# Substitutions in an antibody Fv against a helix-turn-helix protein

The target is a helix-turn-helix domain protein, possibly one domain of a longer chain. The site is a largely helical surface with adjoining loops, mixing hydrophobic side chains, charges and exposed backbone.

Target sequence: MFAMRYKMIGLKIAYYRKMRGYTQGQLAGKIGISTTYLGQIERGNNGKSYSLETLLSIAVGLDIDVNLLLSSSENI

Starting antibody Fv: VH: QITLKESGPTLVKPTQTLTLTCTVSGFSLTSYSINWIRQPPGKALEWLGVIIDDDGKLYNAAFMSRLTITKDNSKNQVVLTMNNMDPVDTATYYCARVPQGSMPSTFDYWGQGTLVTVSS VL: DIQMTQSPSSLSASVGDRVTITCKASQDIRKFLAWYQQKPGKAPKLLIYDASKRYTGVPDRFSGSGYGTDFTFTISSLQPEDIATYFCQQYFFIPLTFGQGTKLEIK

Backbone model:
Amino acid sequence: MFAMRYKMIGLKIAYYRKMRGYTQGQLAGKIGISTTYLGQIERGNNGKSYSLETLLSIAVGLDIDVNLLLSSSENI
Amino acid sequence: QITLKESGPTLVKPTQTLTLTCTVSGFSLTSYSINWIRQPPGKALEWLGVIIDDDGKLYNAAFMSRLTITKDNSKNQVVLTMNNMDPVDTATYYCARVPQGSMPSTFDYWGQGTLVTVSS
Amino acid sequence: DIQMTQSPSSLSASVGDRVTITCKASQDIRKFLAWYQQKPGKAPKLLIYDASKRYTGVPDRFSGSGYGTDFTFTISSLQPEDIATYFCQQYFFIPLTFGQGTKLEIK
Repeated sequence: MFAMRYKMIGLKIAYYRKMRGYTQGQLAGKIGISTTYLGQIERGNNGKSYSLETLLSIAVGLDIDVNLLLSSSENI
Repeated sequence: QITLKESGPTLVKPTQTLTLTCTVSGFSLTSYSINWIRQPPGKALEWLGVIIDDDGKLYNAAFMSRLTITKDNSKNQVVLTMNNMDPVDTATYYCARVPQGSMPSTFDYWGQGTLVTVSS
Repeated sequence: DIQMTQSPSSLSASVGDRVTITCKASQDIRKFLAWYQQKPGKAPKLLIYDASKRYTGVPDRFSGSGYGTDFTFTISSLQPEDIATYFCQQYFFIPLTFGQGTKLEIK
């Protein structure tokens, strides 16, 4: 069960997106997914998984290493 | 006109809880993230945390056990709560915003800051 | 956490001088570095973001360069109103971290 991990990943995506100056629509368009889907991912995707390719595409779109999204310095 | 202003007590005793309010004007809290940063006298600025949306918060791990950030969009306020204050927490506390969209991806507007002294 | 080391910690220069301040990150932060100006008792002001882009309304004499770990901030011709403390800040890693600042005085 990884619901809290997906929520933290989503928060980091939102954080880095805002730091890059993107709206959800701009980032979603840049990486080829719907704005609605990116919004769900940023909220933790209801604890549901999504593909590694999607996560890697988000990291490329944000110009970060995917490990920054996956790393945990916090105890959940 | 875009403004951010920190308010709250300027003197706190050790072990007490600090509560600071950032009141914003000229922009919507639904469109910008608000960060808290502090500067101890003679030292570098330290990032404390950010509130991204109504339930999205990231905290600096060094402070996360005693730090809470909340917001009230209808009052244009973001509130910092920091428990168990110690003299080493004496600093000027700032709130700052990060714009969204096509603007710079870092702090474009800061509050003037408020000095909080922690002593007996 | 990423350490940001500024050089020098203070400097004194004459009006019209070229002033250079450096900032070194302990790890690769790519382009994600900002420079701020702060005068005593005032809020910090953003000057440079993404290592080299001037923020709106910032005079042309302020510039920045660098990528990765080594960054430079330059005032091409120092003006009297440029007396301030200047500091860098990285926004690639969490937590965000700041340089200790460079106090600039005019002779």

All structures and effects on binding here were computed, and none was tested experimentally. Numbering is sequential along each chain. Binder residues are marked VH or VL, and unmarked residues belong to the target. Each trial was made on the best design so far, called the template, and compared with it.

## Trial 1: VH Q100N

VH Q100N was predicted to be neutral, so the template stayed. This CDR-H3 glutamine only grazed target K18 and G21, and the shorter asparagine still grazed K18. There was apparently little to lose.

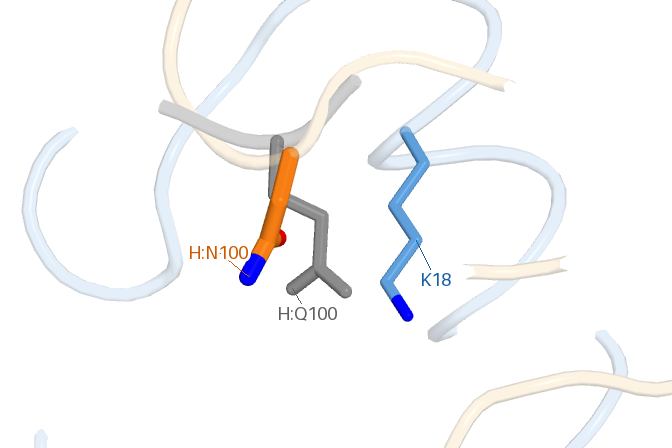
VH Q100N near target K18, with the old side chain in gray, the new one in orange and the target in blue. The close-ups each come from a single predicted structure, whose polar contacts are dashed; the text counts only contacts that most of the models share.

## Trial 2: VL I94V

VL I94V ranked worse and was dropped. The CDR-L3 isoleucine had rested against the helical target residues Y15 and Y16. Valine is a carbon smaller and may cover those rings less well, but the variant could not be placed reliably on the target.

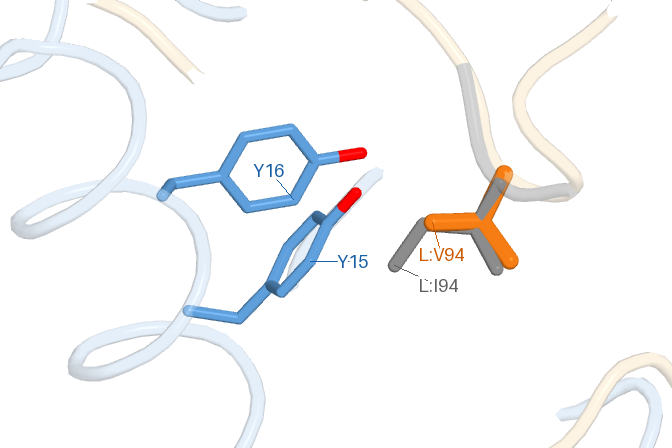
VL I94V laid onto the template's pose, beside target Y15 and Y16.

## Trial 3: VH G56Y

The modelled interaction got weaker with VH G56Y, which was not kept. The CDR-H2 glycine had been just within reach of target L11. A bulky ring might crowd the loop or change its bend, though no dependable binding geometry emerged to show this.

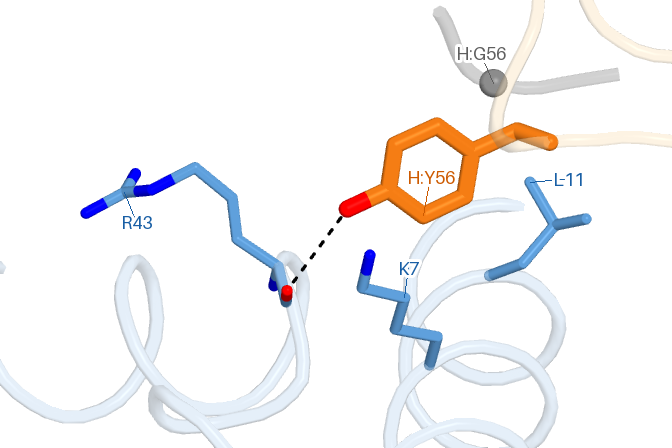
VH G56Y with target K7, L11 and R43.

## Trial 4: VH I52F + V98M + S105Y

VH I52F + V98M + S105Y was computed to be strongly unfavorable and was discarded. In the template, VH I52 in CDR-H2 lay against target L11 and Y15. In CDR-H3, VH V98 brushed K18 and M19, while VH S105 touched M19 and hydrogen-bonded to its backbone.

Every replacement was larger, so crowding is plausible. However, the variant's placement was uncertain, and this trial could not separate the substitutions.

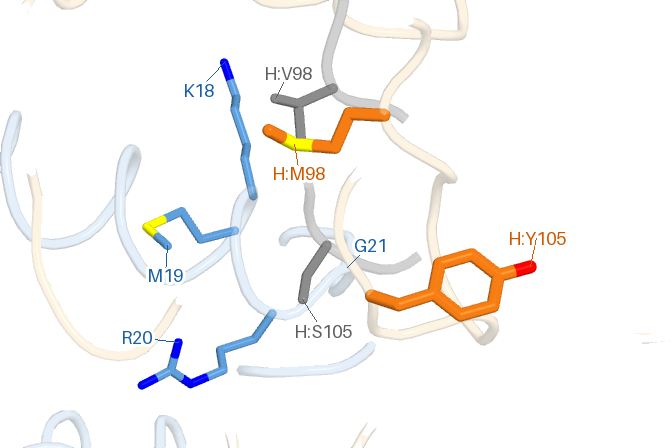
VH S105Y and VH V98M with target K18, M19, R20 and G21.

## Trial 5: VL F92Y

VL F92Y was predicted to be beneficial and became the template. The CDR-L3 phenylalanine had leaned on target I64 and L68, with its backbone hydrogen-bonded to Y16. Tyrosine kept all of this and added a hydrogen bond to the backbone of D65. It probably suits the spot because the ring covers a hydrophobic patch while the hydroxyl reaches the polar rim.

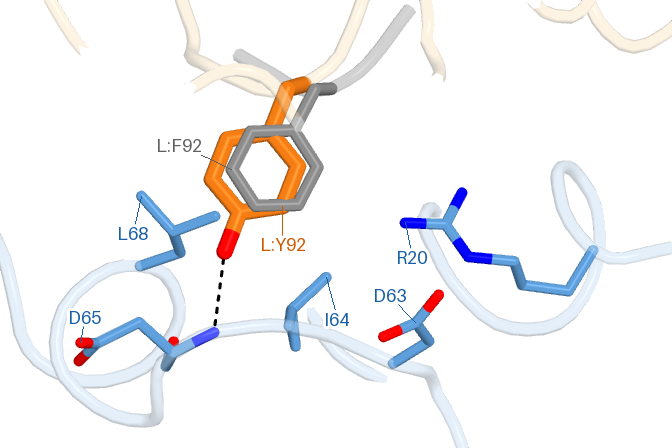
VL F92Y with target R20, D63, I64, D65 and L68.

## Trial 6: VH K57T

VH K57T ranked about the same and was not carried forward. Lysine and threonine both skimmed target L11 from CDR-H2, and threonine also skimmed N75. The positive charge seemed to matter little at this peripheral position.

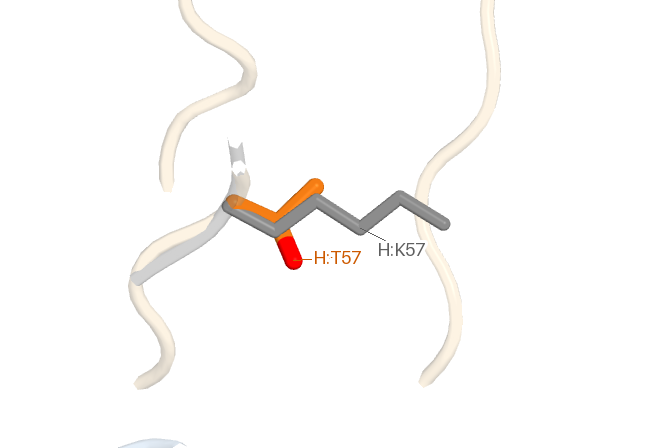
VH K57T, with no target residue near enough to be drawn.

## Trial 7: VL R30H

With VL R30H, the modelled interaction got much weaker, and the arginine stayed. From CDR-L1, it had formed a salt bridge with target D63, hydrogen-bonded to that residue's backbone and lain along D63 and I64. Histidine managed only hydrogen bonding to D63, likely because it is shorter and mostly uncharged.

The Fv also shifted. The VL Y92 backbone gained a hydrogen bond to R20, but VH packing against L11, K18 and M19 was reduced.

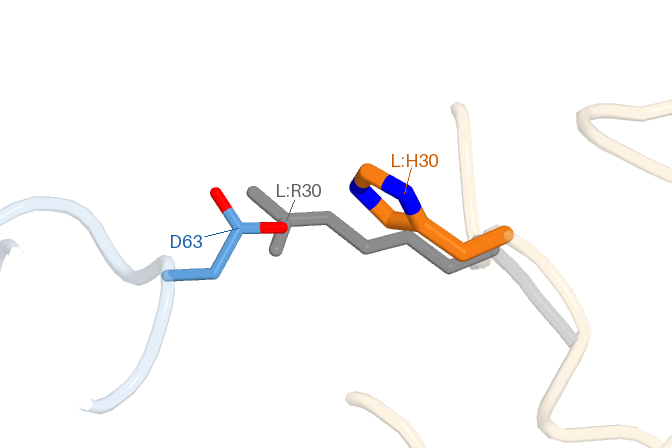
VL R30H beside target D63, with the old binder laid onto the new pose.

## Trial 8: VL Y92I

VL Y92I was predicted to be deleterious, so tyrosine remained. Isoleucine kept the backbone hydrogen bond to target Y16 and sat against Y16 and L68, but lost the I64 contact and the bond to D65. The binder moved, and VL R30 also lost its packing against I64. A branched aliphatic side chain apparently cannot span this patch as tyrosine does.

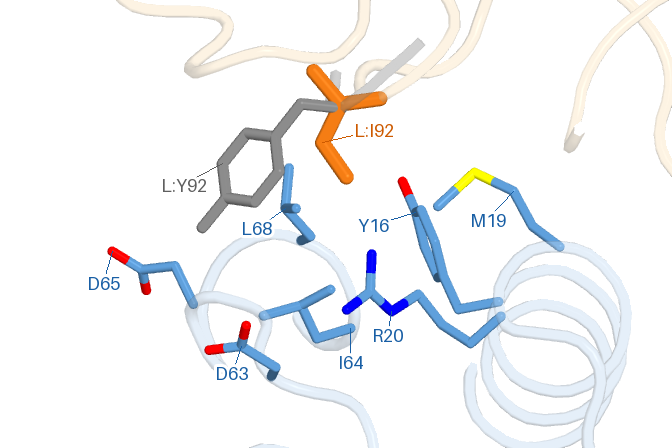
VL Y92I among target residues including Y16, I64, D65 and L68.

## Trial 9: VH D53W

VH D53W ranked far worse and was set aside. The CDR-H2 aspartate had formed a salt bridge with target K18, whereas tryptophan merely lay against the lysine. Packing of VH V98 against M19 and VH Q100 against K18 also disappeared. Losing the charge pair is a likely cause, perhaps compounded by the indole's bulk.

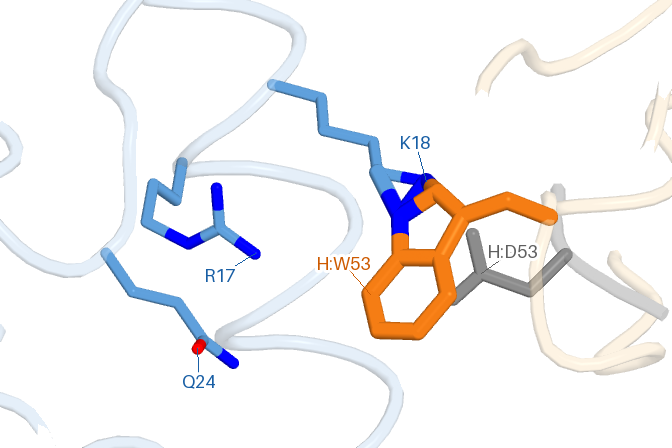
VH D53W with target R17, K18 and Q24.

## Trial 10: VH S105Y

Alone, VH S105Y was computed to be strongly unfavorable, and it was rejected. In this template the serine made only light contact with target M19. Tyrosine pressed against Y15, K18 and M19, but the Fv shifted. Although VL Y92 gained contacts, VH I52 and VH Q100 lost their packing against K18, as did VH V98 against M19.

The ring seems to have won its contacts by displacing its neighbors. It may also have contributed to the result of trial 4.

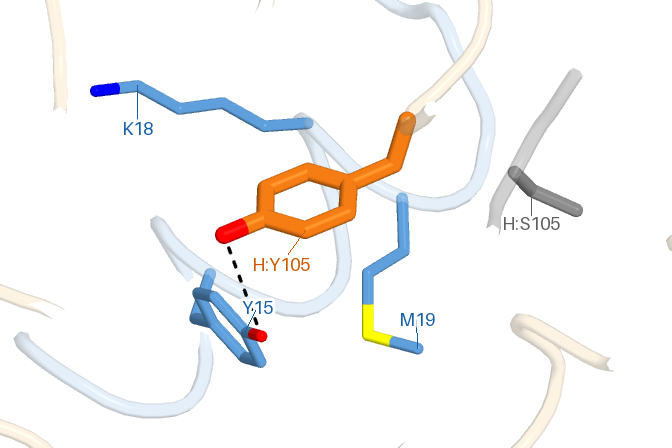
VH S105Y with target Y15, K18 and M19.

## Trial 11: VL R30L

VL R30L was predicted to be highly deleterious and was not kept. Leucine still touched target D63 but could supply neither the salt bridge nor the hydrogen bond, and CDR-L3 contacts around Y16 rearranged. Together with the histidine result, this suggests that the position needs a long, positively charged side chain.

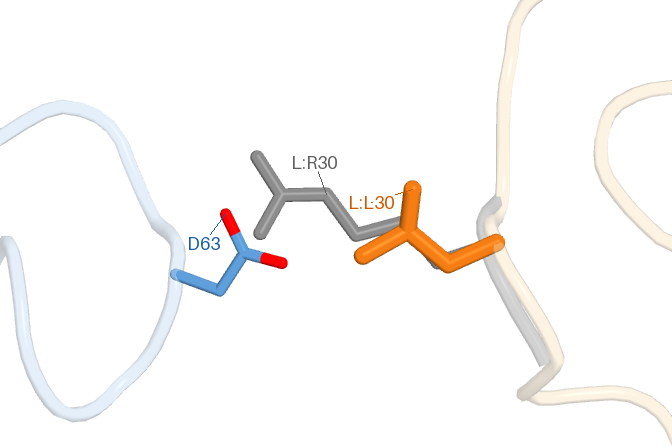
VL R30L beside target D63, with the old binder laid onto the new pose.

## Trial 12: VL Y91L

The modelled interaction got stronger with VL Y91L, which joined VL F92Y in the template. Both the old and new CDR-L3 side chains rested on target M19, and the differences appeared in CDR-H3. VH P104 now met R20 and VH S105 hydrogen-bonded to the M19 backbone, although VH Q100 lost its packing against K18. The smaller leucine may have let the neighboring loop settle against the target.

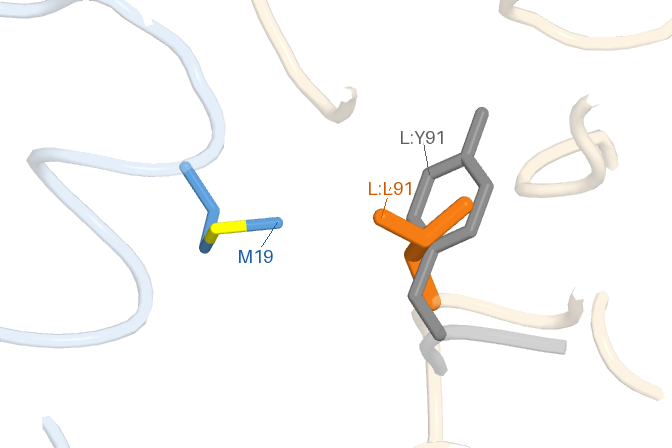
VL Y91L beside target M19.

## Trial 13: VH P104V + VL F32W + VL L96P

VH P104V + VL F32W + VL L96P was computed to be favorable, and all three entered the template. In CDR-L1, tryptophan preserved phenylalanine's packing against target R20 and D63 and added hydrogen bonds to the side chain and backbone of D63. VH V104 touched R20 more lightly than proline had, and VL P96 grazed Y15 just as leucine had.

CDR-H3 also rearranged. VH S105 lost its hydrogen bonds to M19 and R20, while the backbones of VH G101 and VH M103 gained bonds to Q26 and G21, respectively. The indole NH is an appealing explanation, but no substitution was tested alone, so the credit belongs to the set.

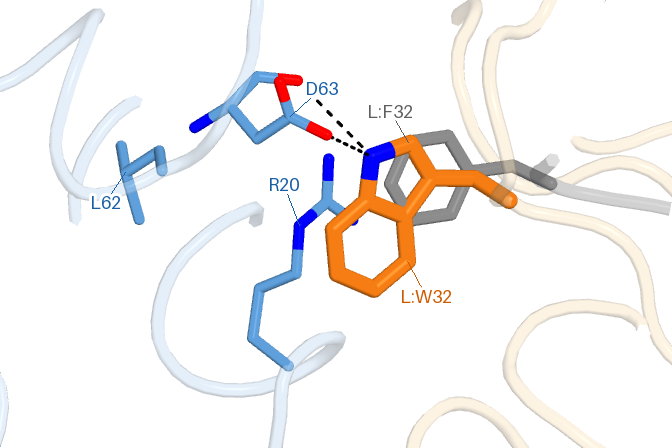
VL F32W with target R20, L62 and D63.

## Trial 14: VL Q89L

VL Q89L left the ranking essentially unchanged, and the template stood. The CDR-L3 glutamine had scarcely reached target M19, and leucine made no consistent contact. Changes elsewhere may have balanced out: VH D53 gained a salt bridge to K18, for example, while VH T106 lost a backbone hydrogen bond to M19.

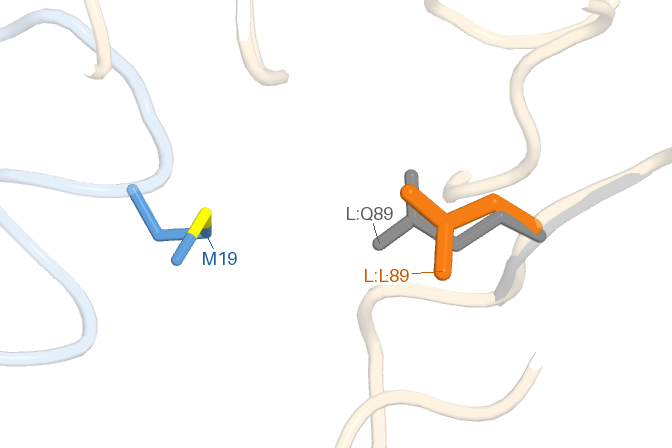
VL Q89L near target M19.

## Trial 15: VH Q100T

The predicted effect of VH Q100T was neutral, so glutamine stayed. By now it lay against target T23, and threonine did the same. As with asparagine earlier, a smaller polar residue appeared to serve equally well.

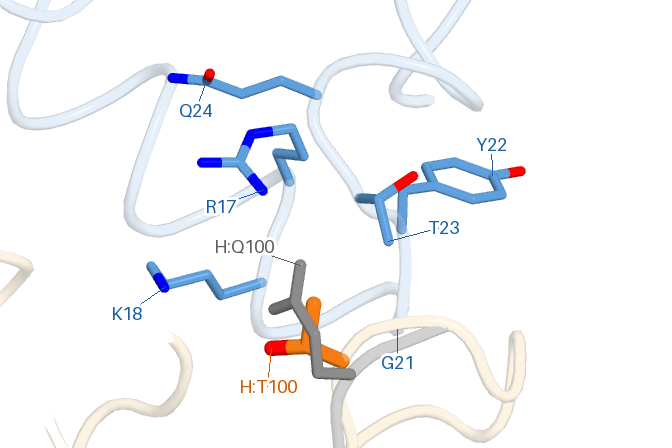
VH Q100T among target residues including K18, G21, Y22 and T23.

## Trial 16: VL L91V

VL L91V ranked about level with the template and was not adopted. Like leucine, valine sat against target M19 and hydrogen-bonded to R20 through its backbone. Contacts from VH I52 to A14 and VH T106 to M19 were lost at no evident cost. Either aliphatic residue seemed adequate beside the methionine.

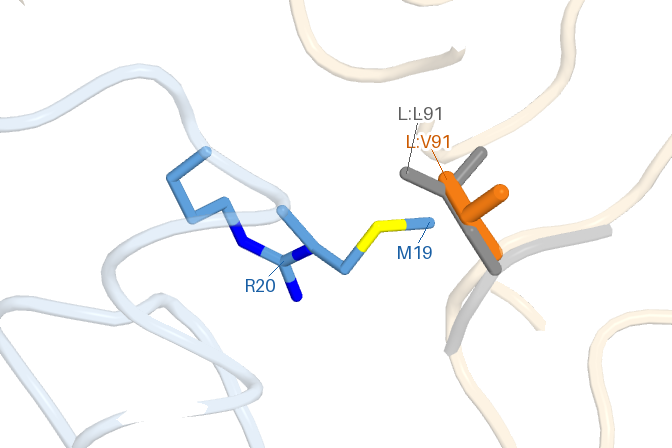
VL L91V with target M19 and R20.

## Trial 17: VH G101L + VH M103D + VL P96I

VH G101L + VH M103D + VL P96I was computed to be unfavorable and was dropped. VH G101 and VH M103 had both paired backbone to backbone with target G21. The glycine had also bonded to Q26, and the methionine had lain against Y22. Afterward, VH L101 only brushed this region, VH D103 had no lasting contact, and VL I96 grazed Y15 and M19.

Lost backbone pairing probably hurt, though the responsible substitution was not isolated.

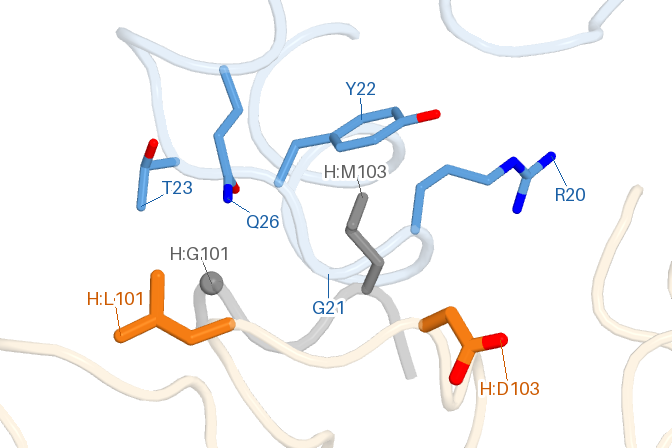
VH G101L and VH M103D with target R20, G21, Y22, T23 and Q26.

## Trial 18: VH M103S

VH M103S was predicted to be neutral, leaving the template as it was. Serine retained both the backbone pairing with target G21 and the contact with Y22. Backbone placement may therefore matter more here than methionine's long side chain.

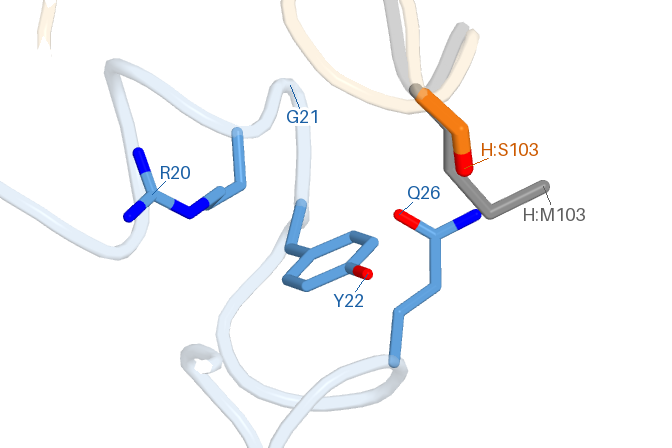
VH M103S with target R20, G21, Y22 and Q26.

## The final design

The best design came from trial 13 and ranked far better than the start. It carried VH P104V and VL F32W + Y91L + F92Y + L96P.

Final sequence: VH: QITLKESGPTLVKPTQTLTLTCTVSGFSLTSYSINWIRQPPGKALEWLGVIIDDDGKLYNAAFMSRLTITKDNSKNQVVLTMNNMDPVDTATYYCARVPQGSMVSTFDYWGQGTLVTVSS VL: DIQMTQSPSSLSASVGDRVTITCKASQDIRKWLAWYQQKPGKAPKLLIYDASKRYTGVPDRFSGSGYGTDFTFTISSLQPEDIATYFCQQLYFIPPTFGQGTKLEIK

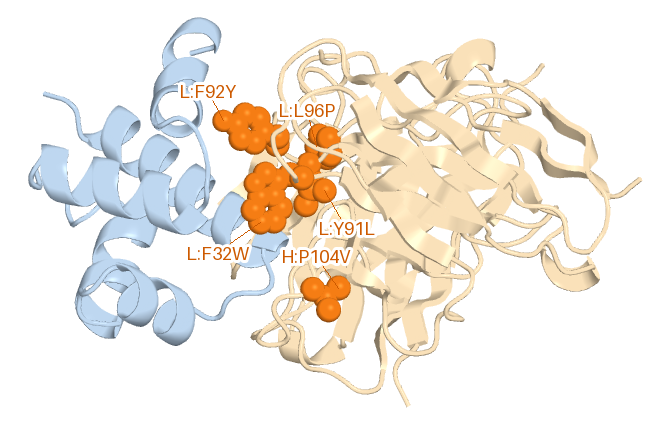
The final complex, with the target in pale blue, the binder in pale orange and side chains that differ from the start as orange spheres.

## What this target wants from a binder

Around target D63, I64, D65 and L68, the predictions favor side chains that both pack and make polar bonds: arginine at VL 30 and tyrosine at VL 92. Tryptophan at VL 32 fits this pattern, though it was tested only in combination.

Along the helix bearing target Y15, Y16 and M19, they favor aliphatic residues of suitable size, with isoleucine at VL 94 and leucine or valine at VL 91. VH V50, VH I52, VH L58, VH V98 and VH F107 complete the modelled hydrophobic face. Aspartate is preferred to tryptophan at VH 53, near K18, although its salt bridge did not appear in every model.

At target G21, the predictions favor preserving backbone pairing with CDR-H3, as seen with glycine at VH 101 and methionine or serine at VH 103. VH 57, VH 100 and VL 89 tolerated the substitutions tried. The changes predicted to cost most, and so best avoided, were replacing the charged residue at VL 30 or VH 53 and putting a large ring at VH 105. Tyrosine at VH 56 and valine at VL 94 were also disfavored.